# Fitting a minibinder to a charged face of an EndoU domain

A protein surface that mixes charges with exposed rings asks two things of a binder. Charged groups need partners to make up for the water they lose, while the rings offer surface to pack against. The site here, on an EndoU domain-containing protein from Pseudomonadota, posed both problems: its strands and loops carried lysines, an arginine and a few acids around tyrosines and a proline.

The target sequence: MGEQVSGSAGSSQSDGENSAKESPIDIDHAIGADYSKAGKPTGGHSLVNGDVRIVPGTESAPDASGVYKATIQVPDPQNPGQWITKTSNGSENSMFPKNWDAARIRDEVNAAWSSAERKILPDGKWSARTPSGVQVEGYVSPRTTVYPVFKN

The starting minibinder, 92 residues long: QLEILIYLRLERLYRYIGYVHQQLQQGPAQPPPLPDYQPHDDDDEDIEEMLDMLEEEDPRIYRILKRFYRRYIRLKQINRRMQRRNRRHHQQ

Computed backbone of the complex, before any changes:
């Protein structure tokens, strides 16, 4: 029984506020598969979009804030159905906590960007801390990127 | 503009990697002063993306900065090998 007139009582006034609270940060790059001009995998710091998967056996234990490291794979855009491995030196991609959905990642990262704790170096590298205590870094130019920082 | 940002980012990375190299050669006599930040694999992604853009704008300056970046990568590999050697020595 309960909430029979759910549509009339204080519902869904927040649709535009999520858009208004967005920062310049390229969230899609951070939380999903992305690629360099040469086709190398980039970004991919979360599993939430289903286009990033973990190479078995490569996942670290999470740090105190839930950030972990893993070797990841993303779809091969030249060969549908195939996956390519992100293999920069080290092959240890930092990952946002597993229990964070896309909305949580966006809200935490945007809060970090807006915080008084944010620092930006002369070369455009920025850093801040999310409300949950996750350290984040990235670059403000030519686009604003973000990734979580794993702490031992 | 683009080349200036690439140069500044490489200079910061070089400063850090040279600091680490000196510490690895001198041993752990004193705790070192921490650099302003720690390198991340996405630093390399950023530099590579910017170099790809620069290649289109100015291939000559691109070749100069690409060589600078490759030397940075080689120094990183040298430091990583030294770190693995030092860890095995202290653990045994």
């Amino acid at each position: 029984m309960g909430e029979q007139v759910s549509g009339s009582a204080g519902s869904s006034q927040s649709d535009g506020e999520n858009s208004a609270k967005e920062s310049p940060i390229d969230i899609d790059h951070a939380i999903g598969a992305d690629y360099s001009k040469a086709g190398k995998p980039t970004g991919g710091h979360s599993l939430v979009n289903g286009d990033v998967r973990i190479v078995p056996g490569t996942e670290s234990a999470p740090d105190a804030s839930g950030v972990y490291k893993a070797t990841i794979q993303v779809p091969d855009p030249q060969n549908p159905g195939q996956w390519i491995t992100k293999t920069s030196n080290g092959s240890e991609n930092s990952m946002f906590p597993k229990n964070w959905d896309a909305a949580r990642i966006r809200d935490e990262v945007n809060a970090a960007w807006s915080s008084a704790e944010r620092k930006i170096l002369p070369d455009g590298k920025w850093s801040a801390r999310t409300p949950s205590g996750v350290q984040v870094e990235g670059y403000v130019s030519p686009r604003t990127t973000v990734y979580p920082v794993f702490k031992n | 503009q683009l080349e200036i940002l690439i140069y500044l980012r490489l200079e910061r990375l070089y400063r850090y990697i040279g600091y680490v190299h000196q510490q690895l050669q001198q041993g752990p006599a004193q705790p070192p002063p921490l650099p302003d930040y720690q390198p991340h694999d996405d630093d390399d992604e950023d530099i590579e993306e910017m170099l790809d853009m620069l290649e289109e704008e100015d291939p000559r300056i691109y070749r100069i900065l690409k060589r600078f970046y490759r030397r940075y990568i080689r120094l990183k590999q040298i430091n990583r090998r030294m770190q693995r050697r030092n860890r095995r020595h202290h653990q045994q």

All structures were predicted, and every effect on binding was computed from those models rather than measured. Each mutant was compared with the parent sequence, meaning the best design up to that point. Substitutions always refer to the binder.

## Q38->N/D42->L

Q38, in a binder loop, grazed the target's K125 and E137. D42, in helix 2, hydrogen-bonded to target H45 and lay against Y147.

The mutant was expected to be a much weaker binder, and it could not be placed reliably on the target. Leucine cannot make aspartate's hydrogen bond, a plausible cause, although the loop substitution may have contributed.

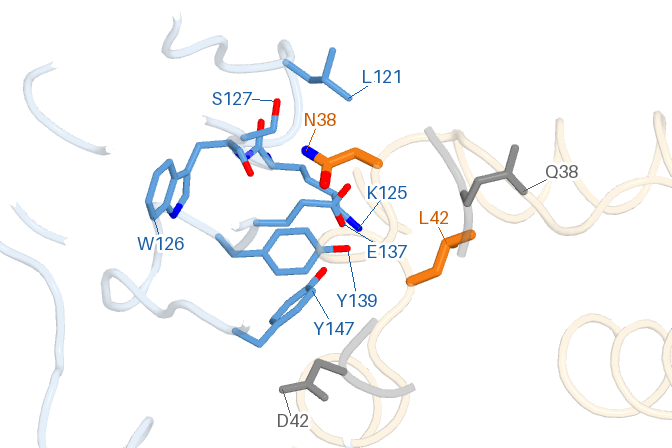
Q38->N/D42->L overlaid on the parent's pose near target K125, E137 and Y147, with old side chains in gray, new ones in orange and target residues in blue. Throughout, dashed lines are the polar contacts of just the one model drawn; only those that persist from model to model count as bonds in the text.

## L5->F/H40->Q

L5, in helix 1, rested on the target's D123. H40, in the loop before helix 2, hydrogen-bonded to target S94 and leaned on Y147.

A much weaker binder was predicted. F5 touched D123 and S141, while Q40 moved over to target E137 and V149. The binder shifted, gaining a salt bridge from its R9 to D123 but losing the one from its E56 to target K37. Either substitution could have caused the move.

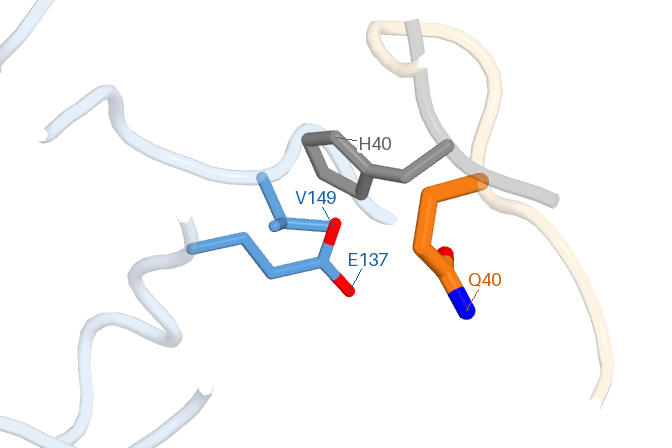
H40->Q beside target E137 and V149, with the parent overlaid on the new pose.

## Q77->E/H89->Q

Both positions lay in helix 3. Q77 only brushed the target's N89, and the binder's H89 had no lasting partner.

Expected binding was essentially unchanged, so the parent sequence stayed. Neither new residue held on to the target, though binder D41 picked up a hydrogen bond to N89. These positions probably lay too far out to matter much.

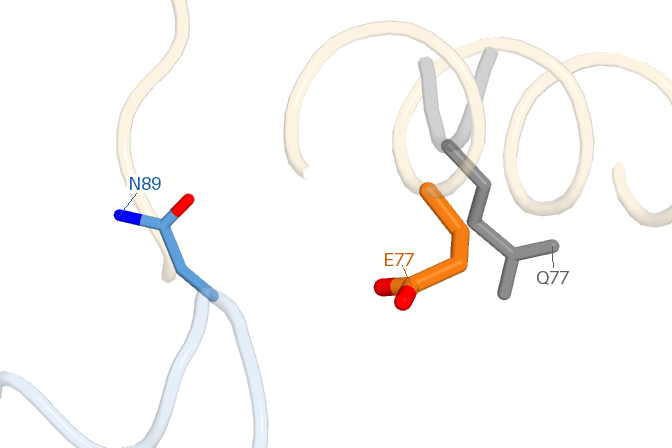
Q77->E near target N89.

## D42->E/E49->L

These helix 2 substitutions lengthened the acid that met target H45 and Y147, and removed the charge of E49, which formed a salt bridge with target R143.

This mutant was expected to be a weaker binder. E42 kept the old contacts and added a salt bridge to target K86, whereas L49 merely lay against R143. Losing the arginine's charged partner may have outweighed the gain, but neither substitution was tested alone.

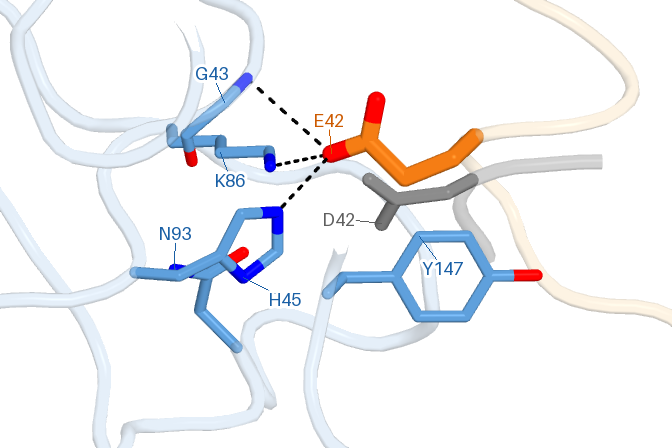
D42->E among target H45, K86 and Y147.

## H40->Y/I73->Q

Here a larger ring replaced the histidine that engaged target S94 and Y147. I73, in helix 3, had only skimmed target N89.

The prediction was for a weaker binder. Y40 contacted the target's Y147 and V149, hydrogen-bonded to the backbone of F150, and used its own backbone to bond with N89. Q73 made no stable contact. As with glutamine at position 40, the S94 bond was gone, suggesting that histidine suited this spot particularly well.

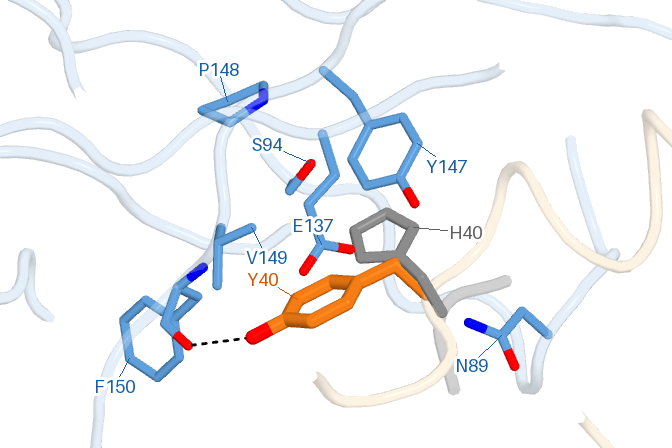
H40->Y with target N89, S94, Y147, V149 and F150.

## Q38->P/D46->S

Q38 had its light touch on target K125 and E137. D46, in helix 2, pressed against the target's Y139 without forming a salt bridge.

The result was expected to be a stronger binder, and it became the parent sequence. P38 had no regular target contact, and S46 still met Y139. Binder Y37 gained a hydrogen bond to target S127, and binder E49 now touched P142. Proline may have stiffened the loop beside Y37, or serine may have spared the cost of burying an unpaired charge against a ring.

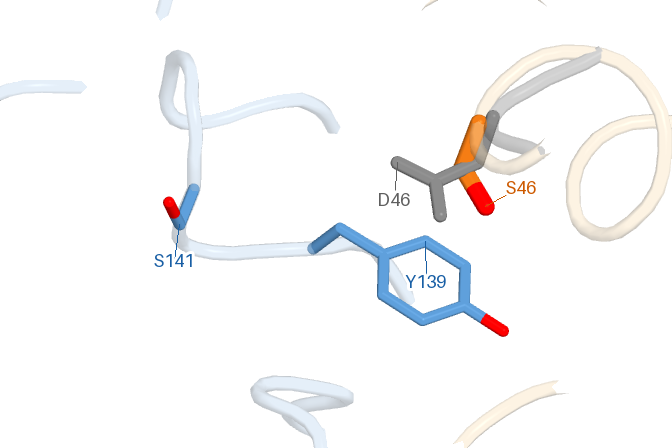
D46->S next to target Y139 and S141.

## E45->R/E56->A

E45, in helix 2, paired with the target's K86, hydrogen-bonded to the backbone of G43 and rested on T42. Farther along the helix, E56 paired with target K37.

The model found no dependable binding arrangement, and the mutant was expected to be a far weaker binder. Both lysines would have lost an acidic partner, and arginine would have brought a repelling charge toward K86.

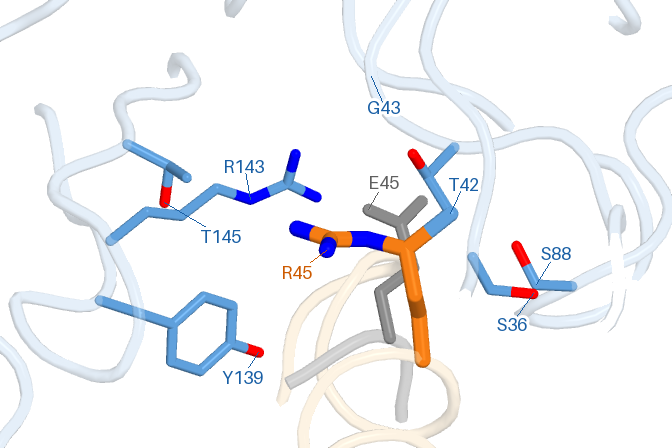
E45->R with target T42, G43 and R143.

## D44->P/E49->D

D44, early in helix 2, scarcely reached target N89. E49 touched the target's P142 and paired with R143.

A much weaker binder was expected here too, with its placement left uncertain. Proline lacks a backbone NH and may have distorted the helix. Aspartate kept the charge at 49 but might have been too short to reach R143.

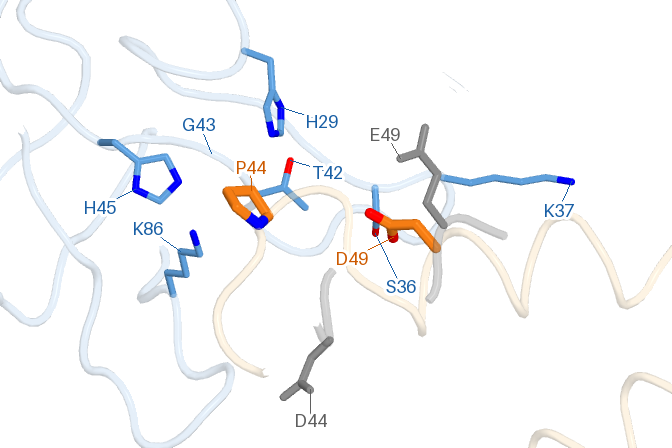
D44->P/E49->D overlaid on the parent's pose near target K37, T42, H45 and K86.

## L8->A/S46->I

L8, in helix 1, lay against the target's D123, and S46 sat on target Y139.

This pair was expected to give a stronger binder, and it was carried forward as the parent sequence. A8 hardly reached D123, while I46 spanned both Y139 and P142. Binder R9 gained a further hydrogen bond to target S141 and binder Y37 settled against S127, although E49 lost touch with P142.

A branched hydrocarbon suits a patch formed by tyrosine and proline rings, which would fit the progression from aspartate through serine to isoleucine. Trimming a greasy side chain beside the charged D123 could also have helped.

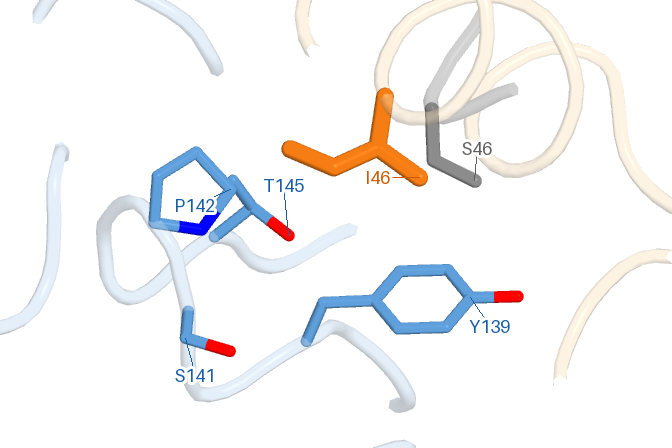
S46->I beside target Y139, S141 and P142.

## D41->Q/M53->V

D41, at the start of helix 2, formed a salt bridge with target K86 and contacted S88 and N89. M53 leaned on the target's P142.

The mutant was expected to be a far weaker binder, and no trustworthy complex emerged. Glutamine could not have supplied the charge for K86, and valine is both shorter than methionine and less comfortable in a helix.

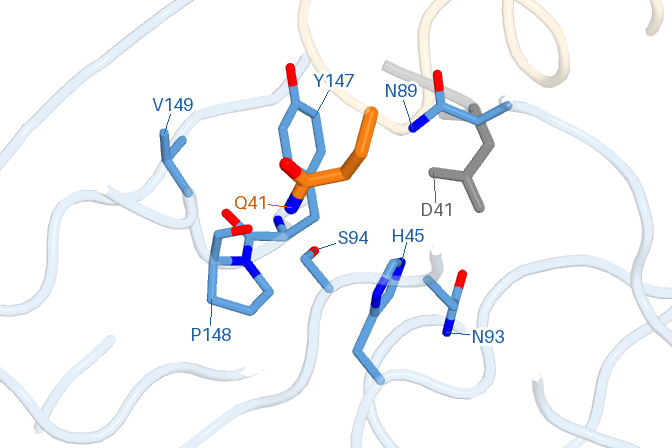
D41->Q overlaid on the parent's pose near target H45, N89, N93 and Y147.

## R9->G/Y37->V

R9, in helix 1, hydrogen-bonded to the backbone of target D123 and S141 and to the S141 side chain, and it lay against D123 and Y139. The loop residue Y37 covered target L121, K125, S127 and E137, hydrogen-bonding to S127.

Prediction pointed to a much weaker binder with no well-defined position. Both substitutions removed large, well-connected side chains, so either might have been enough.

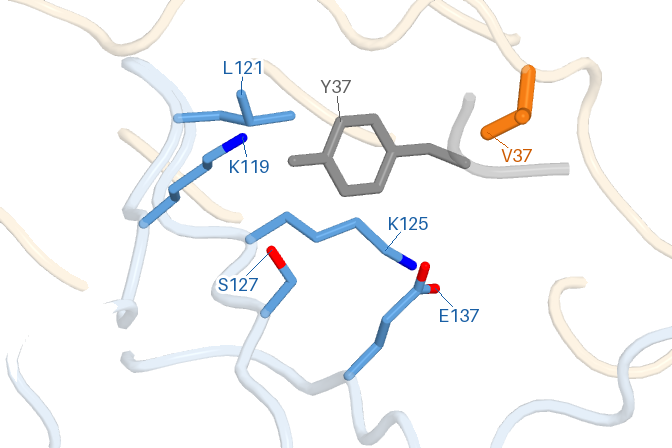
Y37->V overlaid on the parent's pose near target L121, K125, S127 and E137.

## R9->E/E49->D

This mutant reversed the charge of the arginine that bonded to target D123 and S141, and shortened the acid paired with target R143.

It was expected to be a far weaker binder and did not dock convincingly. Glutamate cannot donate arginine's hydrogen bonds and would probably have repelled D123. However, E49->D had already appeared in another much weaker prediction, so the cause remained ambiguous.

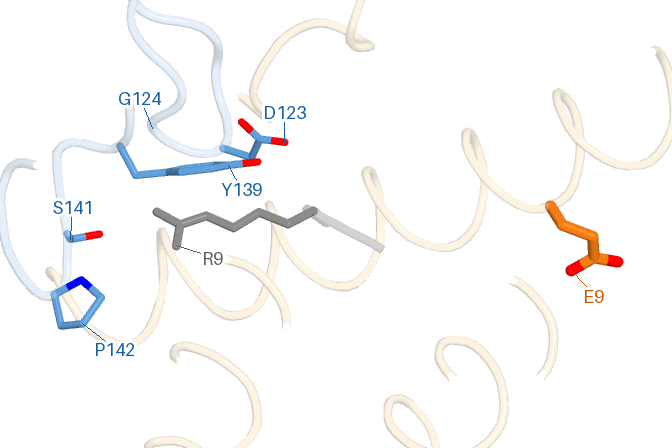
R9->E overlaid on the parent's pose near target D123, Y139 and S141.

## R9->F/D41->A

An aromatic ring took the place of R9 beside target D123, Y139 and S141, and alanine replaced the acid paired with target K86.

The expectation was again a much weaker binder, without a credible bound structure. Phenylalanine might pack against Y139, but it offers no side-chain hydrogen bonds. Alanine, like glutamine before it, removed the charge at 41.

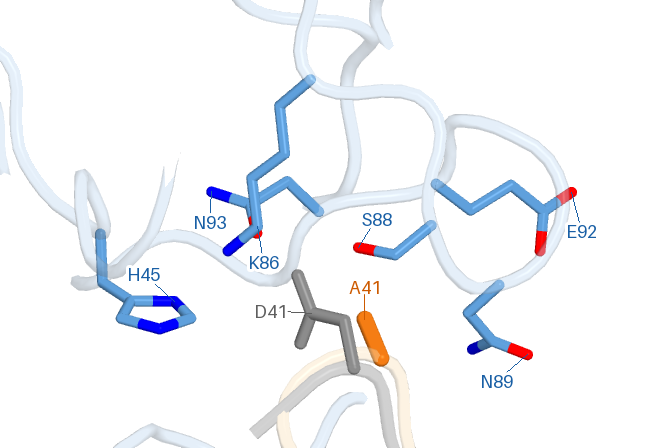
D41->A near target H45, K86, S88 and N89.

## R9->F/E56->Y

The same replacement of R9, at the target's D123 and S141, was combined with a tyrosine in place of the glutamate paired with target K37.

This too was expected to be a far weaker binder, and its position was unresolved. Glycine, glutamate and phenylalanine at 9 had all accompanied large predicted losses. That pattern suggested a need for arginine's hydrogen-bond donors, though a second substitution was always present.

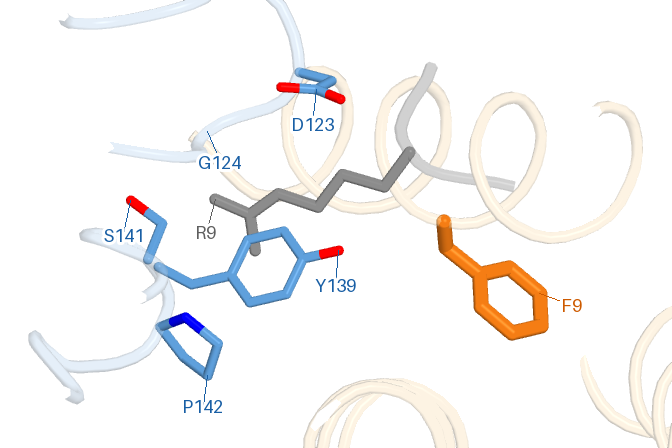
R9->F with target D123, Y139, S141 and P142.

## D43->Y/M53->W

D43, in helix 2, paired with the target's K125 and both touched and hydrogen-bonded to Y139. M53 rested on target P142.

A much weaker binder was predicted, in a shifted position. Y43 still touched Y139 but made neither polar bond, and W53 found no lasting contact. Binder D41 took up the salt bridge to K125 and met Y147, and A8 moved onto D123. Meanwhile binder R9 lost its bond to the S141 side chain, and R12 stopped packing against L121 and K125. The bulky rings probably could not fit the original arrangement.

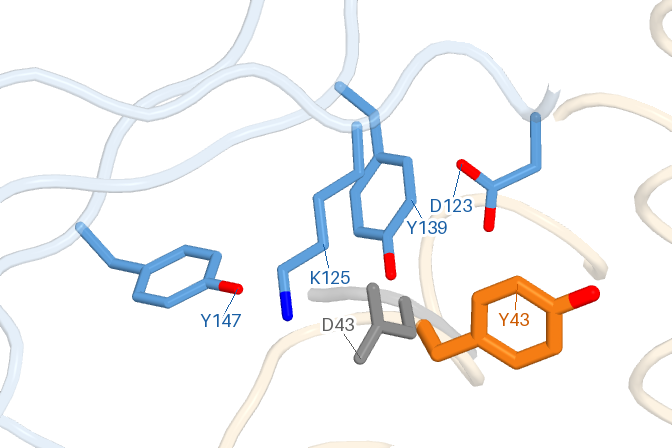
D43->Y among target D123, K125, Y139 and Y147.

## What this target wants from a binder

The best design carried L8->A, Q38->P and D46->I, the last reached by way of serine. It was expected to be a much stronger binder than the starting design, and its interface was modelled with confidence.

Its sequence: QLEILIYARLERLYRYIGYVHQQLQQGPAQPPPLPDYPPHDDDDEIIEEMLDMLEEEDPRIYRILKRFYRRYIRLKQINRRMQRRNRRHHQQ

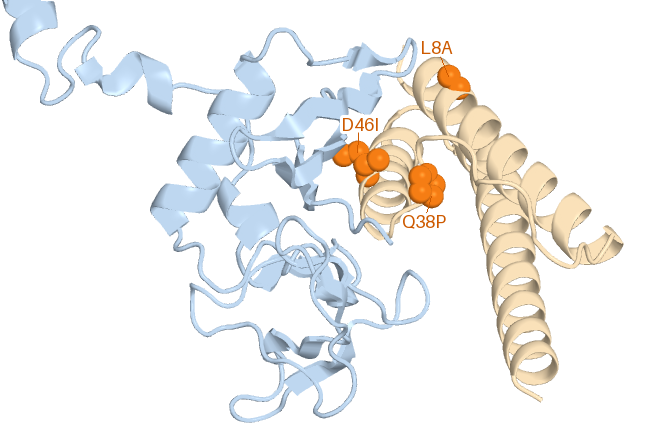
The final complex, with the target in pale blue, the binder in pale orange and side chains that differ from the start as orange spheres.

The predictions favored an acidic helix 2 matched to the target's positive charges: binder D41 and E45 with K86, D43 with K125, E48 with K40, E49 with R143, and E56 with K37. Binder D42 supplied a hydrogen bond to target H45. The same helix also needed a nonpolar patch, with I46 on target Y139 and P142, and M50 and M53 alongside that proline.

In helix 1, the models favored arginine at 9 for the target's D123 and S141. The binder's R12, never varied, paired with D123 and hydrogen-bonded to Y139. In the loop, they favored tyrosine at 37 over target L121, K125 and S127, and histidine at 40 for S94 and Y147. Proline at 38 and alanine at 8 were compatible with stronger predicted binding despite little or no contact.

Because substitutions came in pairs, each individual preference remains an inference. Taken together, the predictions argued against neutralizing, reversing or shortening the paired acids, replacing R9, Y37 or H40, and putting bulky rings at 43 and 53. They favored keeping the polar network intact and placing hydrocarbon where the target offered its tyrosine and proline rings.